Q: Which surface of the target does the binder cover?

A: The target is a HlyC/CorC family transporter from Alphaproteobacteria, possibly just one domain of it. The site is a stretch of helices and adjoining loops, where leucines, isoleucines and valines lie among charged side chains.

Q: Here is the target sequence: MTIEDVMVPRADIVALSAAAPLEEVVAAVEQSRHSRLPLFEKDLDRIVGMIHVKDVLAHIGKPNTPSLKDLAREVLFVSPAMLVLDLLLEMRLKRTHMALVVDEFGGIDGLATIEDLVEEIVGDIEDEHDIAEPPQLETRPDGTLVADARATLEDFEAAVGEVLTDDEREDLDTLGGLVFNLVGRVPSRGELVSHPSGLEFEVLDSDPRRLKRLRVRNLPADE

And here is the starting design, an 88-residue helical minibinder: SEREAHEARLQKVMEEEIAHIRKFVAFLDEFGEFFKAVIAQMDVDEGTLSKAQREAKDQELIAYMAEWTVYHAEYMARRAEYYDLRRQ

In silico complex, binder last:
């Protein structure tokens, strides 16, 4: 897993000019809900540090107010190819909370915080933990079936009756694979996918790499 | 029969995989709590810990990361074993 896979992309970065007054930091934090913001001097490609709102609050309303650049904390500049675990260790050793991802031309591609990296590591393992649980098929009171996308097509048809083509049974293994085959991509949460049998799959949970949970509608009468 | 023997092997491999994942999850809970403490310590004045105490904490982090790598590698190997056996 590399930083490129987990970073906040450039388009989503909220940052402040290092020339901004201290009061602007408070307003930006209140509107963005980010307590740490990168500082730039000319444009986003010239990051000079990071400001934490708590450092600014200590100086509001006092004489001889320092500039944002004077209050800025250091950031790391890293390659998109850097491994997440390597960056975590470096952030700990250098006591930095934010890294800027730099392309080969010196431009900023994104950012990552130490908290974001920890969440990715724990979250990835939690996803793998979900895979370790047996896939479940649950008939709901409304007559639909809620299914783990990892359920085999054999177990699915055991639950709902034979509704798949011979090619589907032969070529595909899971409900997730079936839905992916129908659409040609991983559909988003809330998307509806029709099967030629009349079944309809509602995506209850997915991420960019795989389907996780589905609701199946228009089930045949009694299994 | 050969089918019954194959299914028994598959079930055993799956049960061993689930047992490993439960250990991995327990480790992740411990690592997550340790890492929260690491992040909180990064905000503490450097003078509150001796050099030896900081080095001990850094070594503890390195040990957790190494142990994570071992758990993850074994997880990947067990997934591969299950899928190879299932295809037979």

How is each substitution judged?

A: Every effect comes from comparing computer predictions of the interface, so neither structures nor outcomes are measured. Each design is made from the best one so far, the working design, and compared with it. The starting design has no reliably predicted position on the target.

Q: Which direction does binding move with I18Y, in the binder's first helix?

A: Predicted binding stays about flat. Tyrosine replaces a branched hydrophobic side chain with a larger aromatic one, but neither version settles into a dependable pose, so there are no contacts to compare. I18 stays.

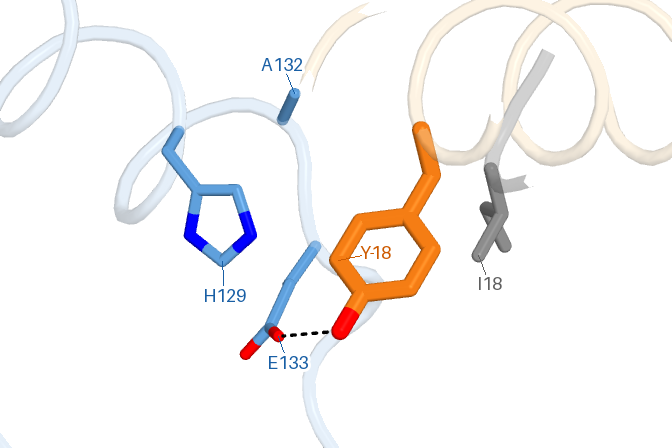
I18Y is shown with the old side chain in gray, the new one in orange, and target residues H129, A132 and E133 in blue. These views use one predicted model apiece and draw its polar contacts as dashes; some don't hold up in repeat predictions, and the text doesn't count them.

Q: Does the binder bind the target better with D43Q, in the loop between its helices?

A: No, it is predicted to bind worse. Glutamine removes a negative charge and lengthens the side chain. With the placement uncertain, contacts cannot explain the loss, and D43 remains.

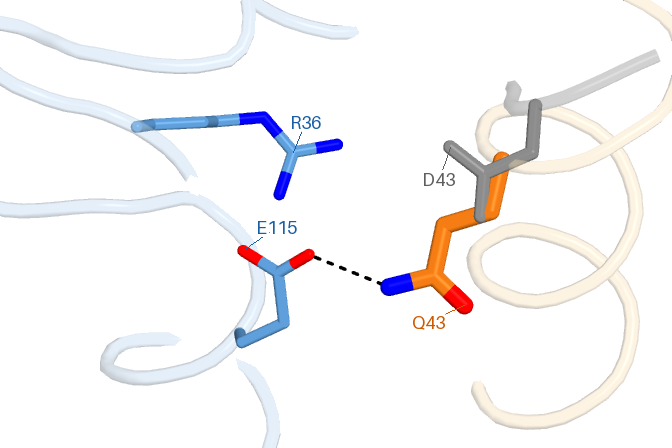
D43Q is shown with target R36 and E115, the old binder laid onto the new pose.

Q: Does M42N, at the end of the first helix, make the binder stick better?

A: No, modelled binding gets worse, so methionine stays. Asparagine is shorter and more polar, and may lack a useful reach, though that is only a guess without a trustworthy pose.

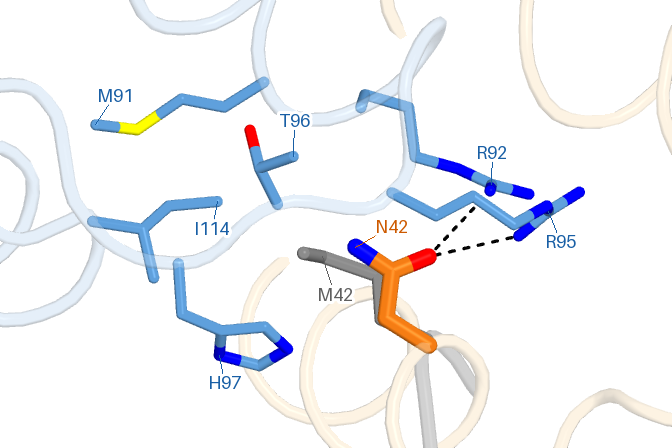
M42N appears with target residues including R92, R95, H97 and I114.

Q: Do L28K and Q41D, both in the first helix, improve complementarity at the interface?

A: No, computed binding is essentially unchanged. The pair adds one positive and one negative charge, and the binder's position remains unresolved. Neither is kept.

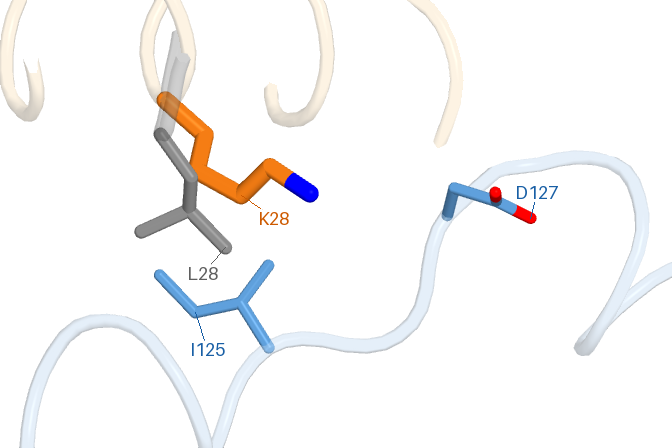
L28K is drawn with target I125 and D127.

Q: If we make F35D in the first helix, do we lose affinity?

A: Yes, predicted affinity falls. A large hydrophobic ring gives way to a small acid, which is generally costly to bury, but no reliable contacts confirm that explanation. The substitution is dropped.

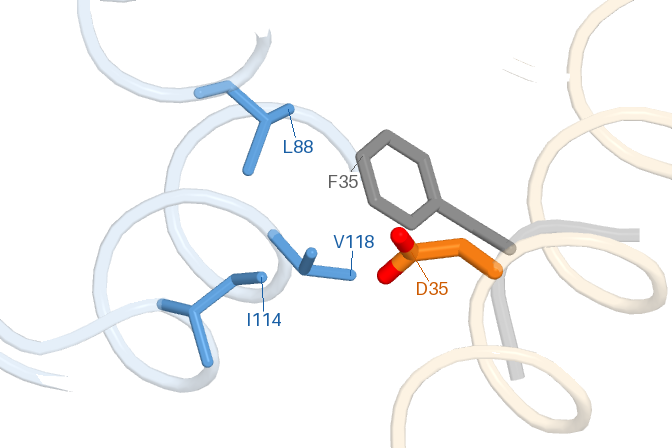
F35D is shown with target L88, I114 and V118.

Q: Which way does binding move with M42Q plus H72R, in the second helix?

A: Downward, in the prediction. Glutamine is close to methionine in length but polar, while arginine adds a positive charge. The pose is uncertain and the two effects cannot be separated, so both are set aside.

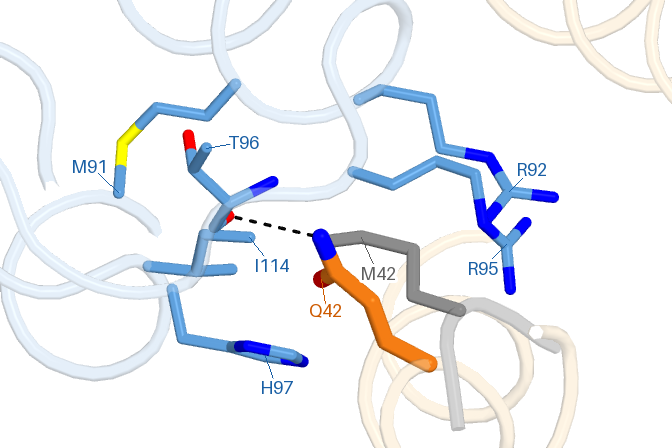
M42Q appears with target residues including R92, R95, H97 and I114.

Q: Is binding better with K57D, in the second helix?

A: No, it is expected to be about the same. Reversing this charge still leaves the binder without a credible placement, and K57 stays.

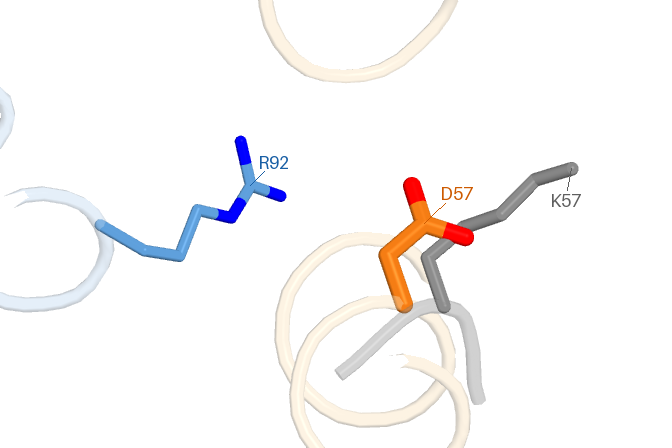
K57D is drawn with target R92.

Q: Does T69W, also in the second helix, help the binder stick?

A: No, it makes predicted binding worse. Tryptophan is much bulkier than threonine, but the structures are too uncertain to show whether crowding is the cause. T69 is retained.

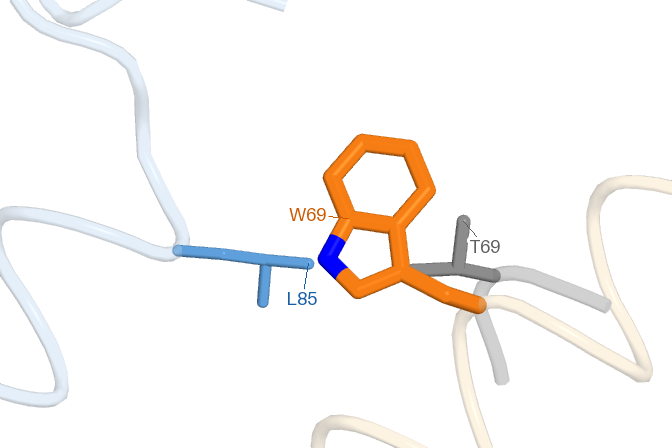
T69W is shown with target L85.

Q: Does the fit improve when L28K is paired with A80K, late in the second helix?

A: No, modelled binding hardly moves. Two nonpolar side chains become lysines, with no firm pose before or after. The starting sequence remains the working design.

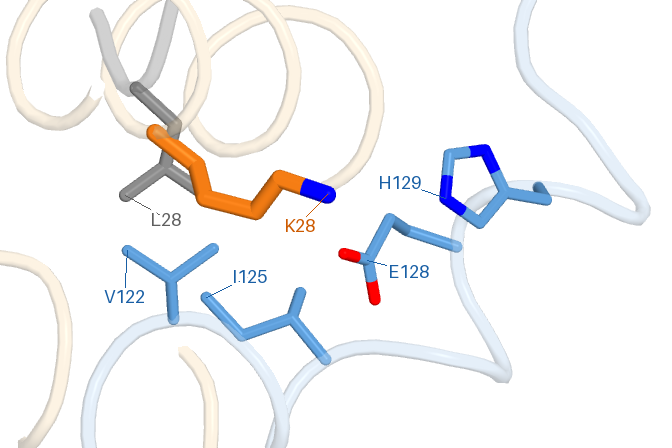
L28K is shown with target V122, I125, E128 and H129, the old binder overlaid on the new pose.

Q: Does M42W cost affinity?

A: Yes, computed affinity falls, and methionine stays. Tryptophan is also hydrophobic, but broad and rigid, so hydrophobicity alone seems insufficient here. No dependable contacts are available to test that reading.

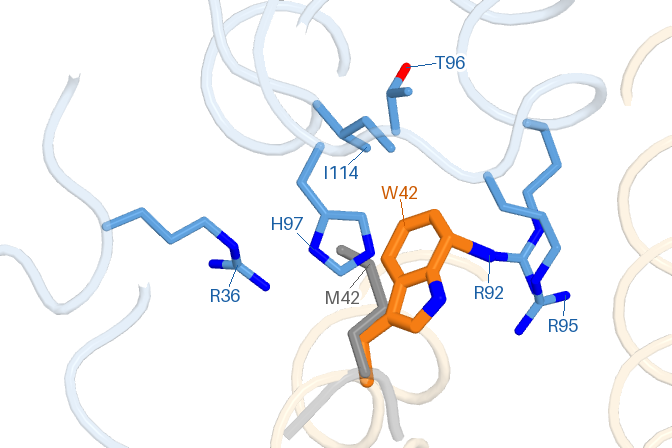
M42W appears with target residues including R92, R95, H97 and I114, the old binder laid onto the new pose.

Q: Where does binding go when M42W comes with the loop substitution D43S?

A: Predicted binding goes down. A small, neutral neighbor does not rescue the tryptophan, and the binder's placement is still in doubt. Neither is carried forward.

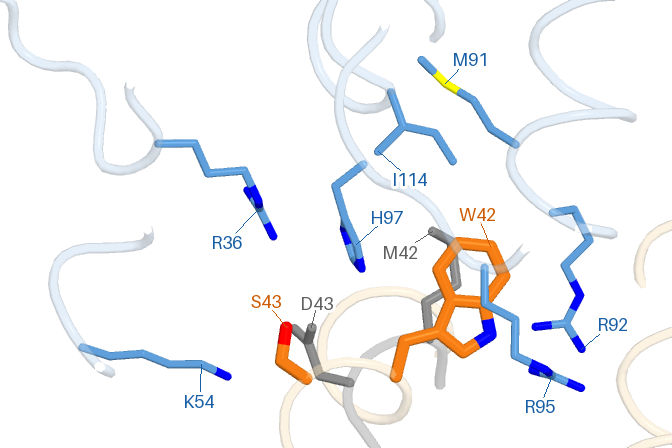
M42W and D43S are drawn with target residues including R36, K54, R92, R95 and H97.

Q: Does the binder bind better with F35L?

A: Yes, it is predicted to bind far better. Where the phenylalanine version has no settled pose, this one does, with binder L35 resting against target L88 and V118. Leucine plausibly fits a hydrophobic space that suits neither a wide ring nor the charged aspartate of F35D. This becomes the working design.

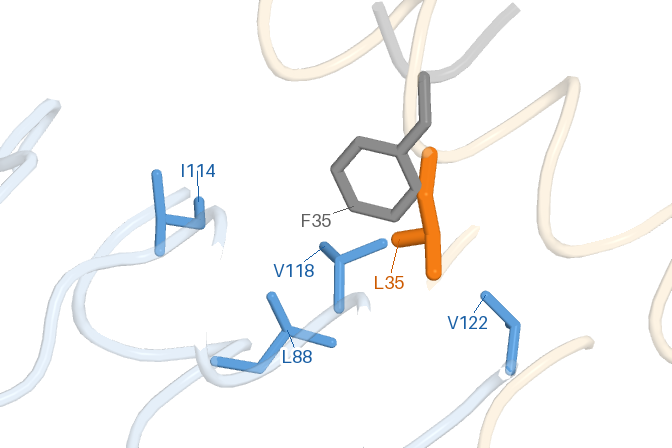
F35L is shown with target L88, I114, V118 and V122.

Q: Does V25R, in the first helix, make it stick better?

A: Yes, modelled binding improves. Valine only grazes target I125, whereas arginine lies against both I125 and D127. Binder R22 also gains contact with target E128. A long side chain with a positive tip likely suits this loop, where a hydrophobic residue sits beside acidic ones. V25R joins the working design.

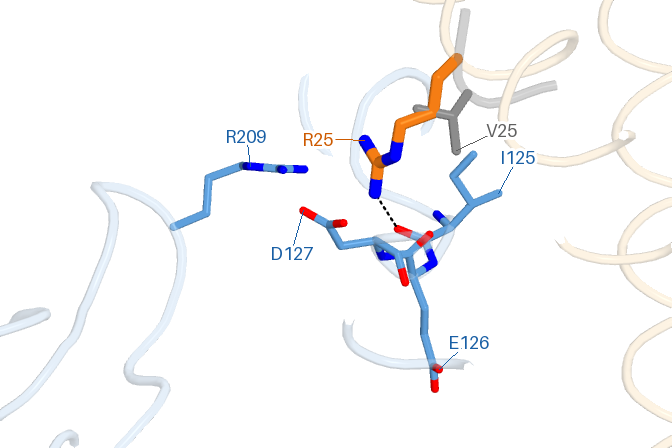
V25R appears with target I125, E126, D127 and R209.

Q: Does I39K, in the same helix, improve complementarity?

A: No, predicted binding worsens. Isoleucine touches target I114, while lysine gives that up to form a salt bridge with target E115. Binder I18 also picks up target A132. The new contacts apparently do not repay the lost hydrophobic packing, perhaps because charged groups must shed water to pair. I39 stays.

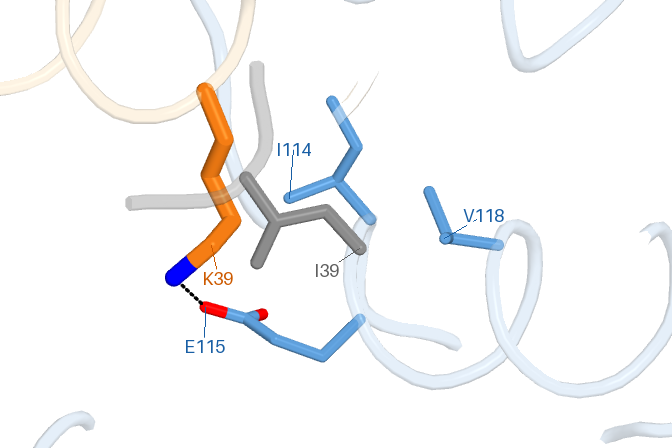
I39K is drawn with target I114, E115 and V118.

Q: If we make M65I and W68Y in the second helix, do we lose affinity?

A: No, predicted affinity is roughly kept. Binder position 65 holds on to target L85 but loses L89. Position 68 still meets target L85 and I121, but loses M1 and the hydrogen bond to the I121 backbone. Elsewhere, binder I18 gains target A132 and binder I39 gains target E115, which may offset those losses. The working design keeps M65 and W68.

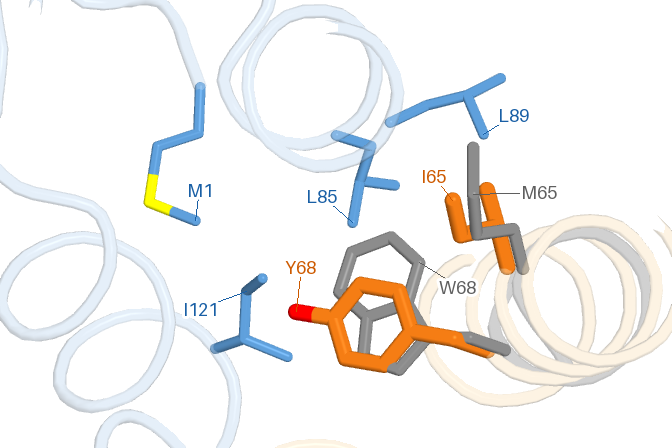
W68Y and M65I are shown with target M1, L85, L89 and I121, the old binder overlaid on the new pose.

Q: Which direction does binding move with M42D?

A: Sharply downward, by prediction. Methionine nestles against target R92, R95, H97 and I114, with a backbone hydrogen bond to R95. Aspartate forms salt bridges with both arginines and still touches H97, but loses I114 and that hydrogen bond. Despite its positive charges, this spot seems to prefer a long, flexible, nonpolar chain, which also fits the results with asparagine, glutamine and tryptophan. M42 remains.

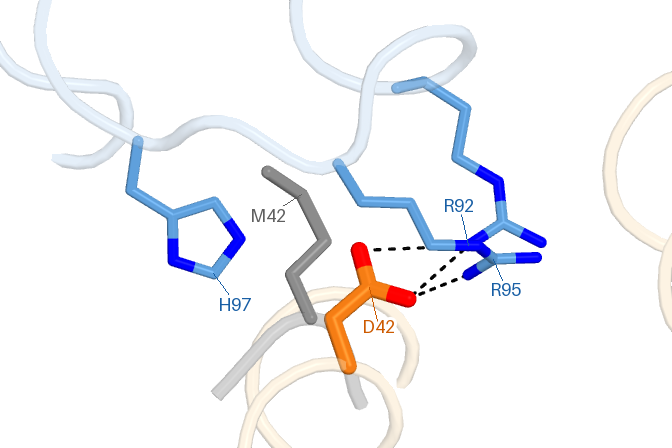
M42D appears with target R92, R95 and H97, the old binder laid onto the new pose.

Q: Is binding better with E17F in the first helix and V44D in the loop?

A: Yes, computed binding is better. Phenylalanine contacts target I131, as glutamate does, while binder position 44 has no lasting target contact in either form. Binder I18 gains target A132, binder Y82 gains target I131, and binder Y75 adds a hydrogen bond to target E126. In exchange, binder I21 leaves target I131, and binder R22 loses its salt bridge with target E128.

A nonpolar ring is plausibly a better partner for isoleucine than an acid is, but the substitutions come together, so neither can take the credit alone. Both enter the working design.

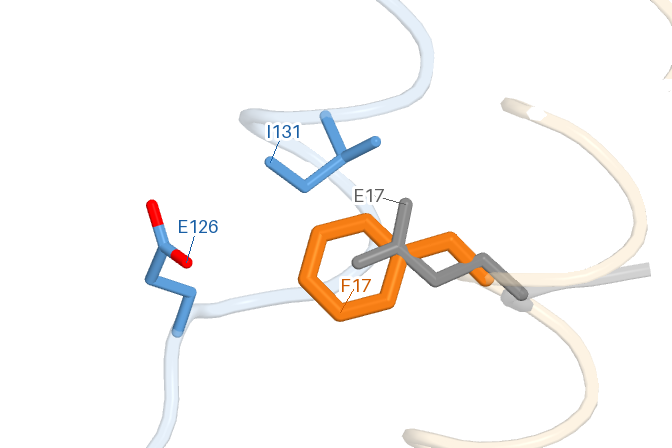
E17F is drawn with target E126 and I131.

Q: Do V38M in the first helix and D44E in the loop make the binder stick better?

A: No, predicted binding stays roughly where it is. Methionine leans on target R92 just as valine does, and neither acid at binder position 44 engages the target steadily. The extra length finds no new partner, so V38 and D44 stay.

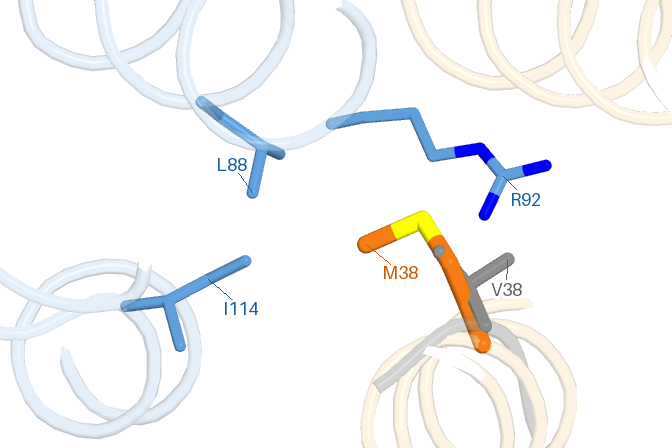
V38M is shown with target L88, R92 and I114.

Q: Which design comes out best overall?

A: The one carrying E17F, V25R, F35L and V44D. It has a confidently modelled interface and is predicted to bind far better than the start.

Its sequence is: SEREAHEARLQKVMEEFIAHIRKFRAFLDEFGEFLKAVIAQMDDDEGTLSKAQREAKDQELIAYMAEWTVYHAEYMARRAEYYDLRRQ

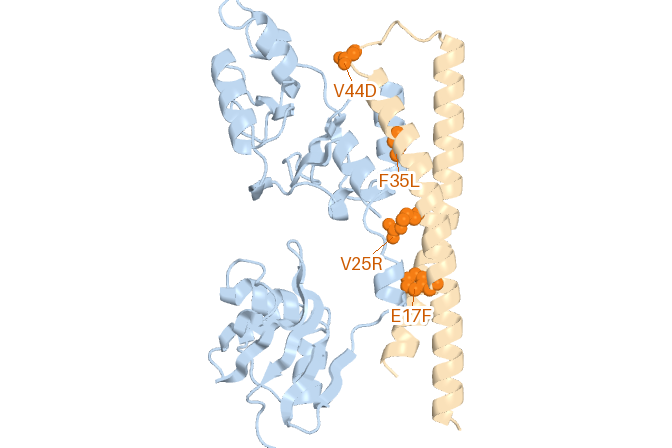
The whole final complex is shown with the target in pale blue, the binder in pale orange, and the side chains that differ from the start as orange spheres.

Q: What does this target want from a binder?

A: The predictions favor a hydrophobic face with carefully sized side chains. On the binder's first helix, that means leucine at 35 against target V118, isoleucine at 39 against target I114, and methionine at 42 among target R92, R95, H97 and I114. On the second helix, binder M65 and W68 cover target L85, L89 and I121, though isoleucine and tyrosine together do about as well. Binder D58 pairs with target R92, a contact these designs leave untested.

Along the target's acidic stretch, the predictions favor arginine at binder position 25. In the final model it lies on target I125, hydrogen-bonds to the E126 backbone and forms a salt bridge with E128. Binder Y75, R79 and Y83 supply further polar contacts to target E126. Just beyond, binder F17 meets target I131, with its benefit seen only alongside V44D.

The choices to avoid, according to the predictions, are phenylalanine or aspartate at binder position 35, lysine at 39, and polar or bulky replacements at 42. At 39 and 42, keeping the nonpolar packing is favored even when a salt bridge is on offer.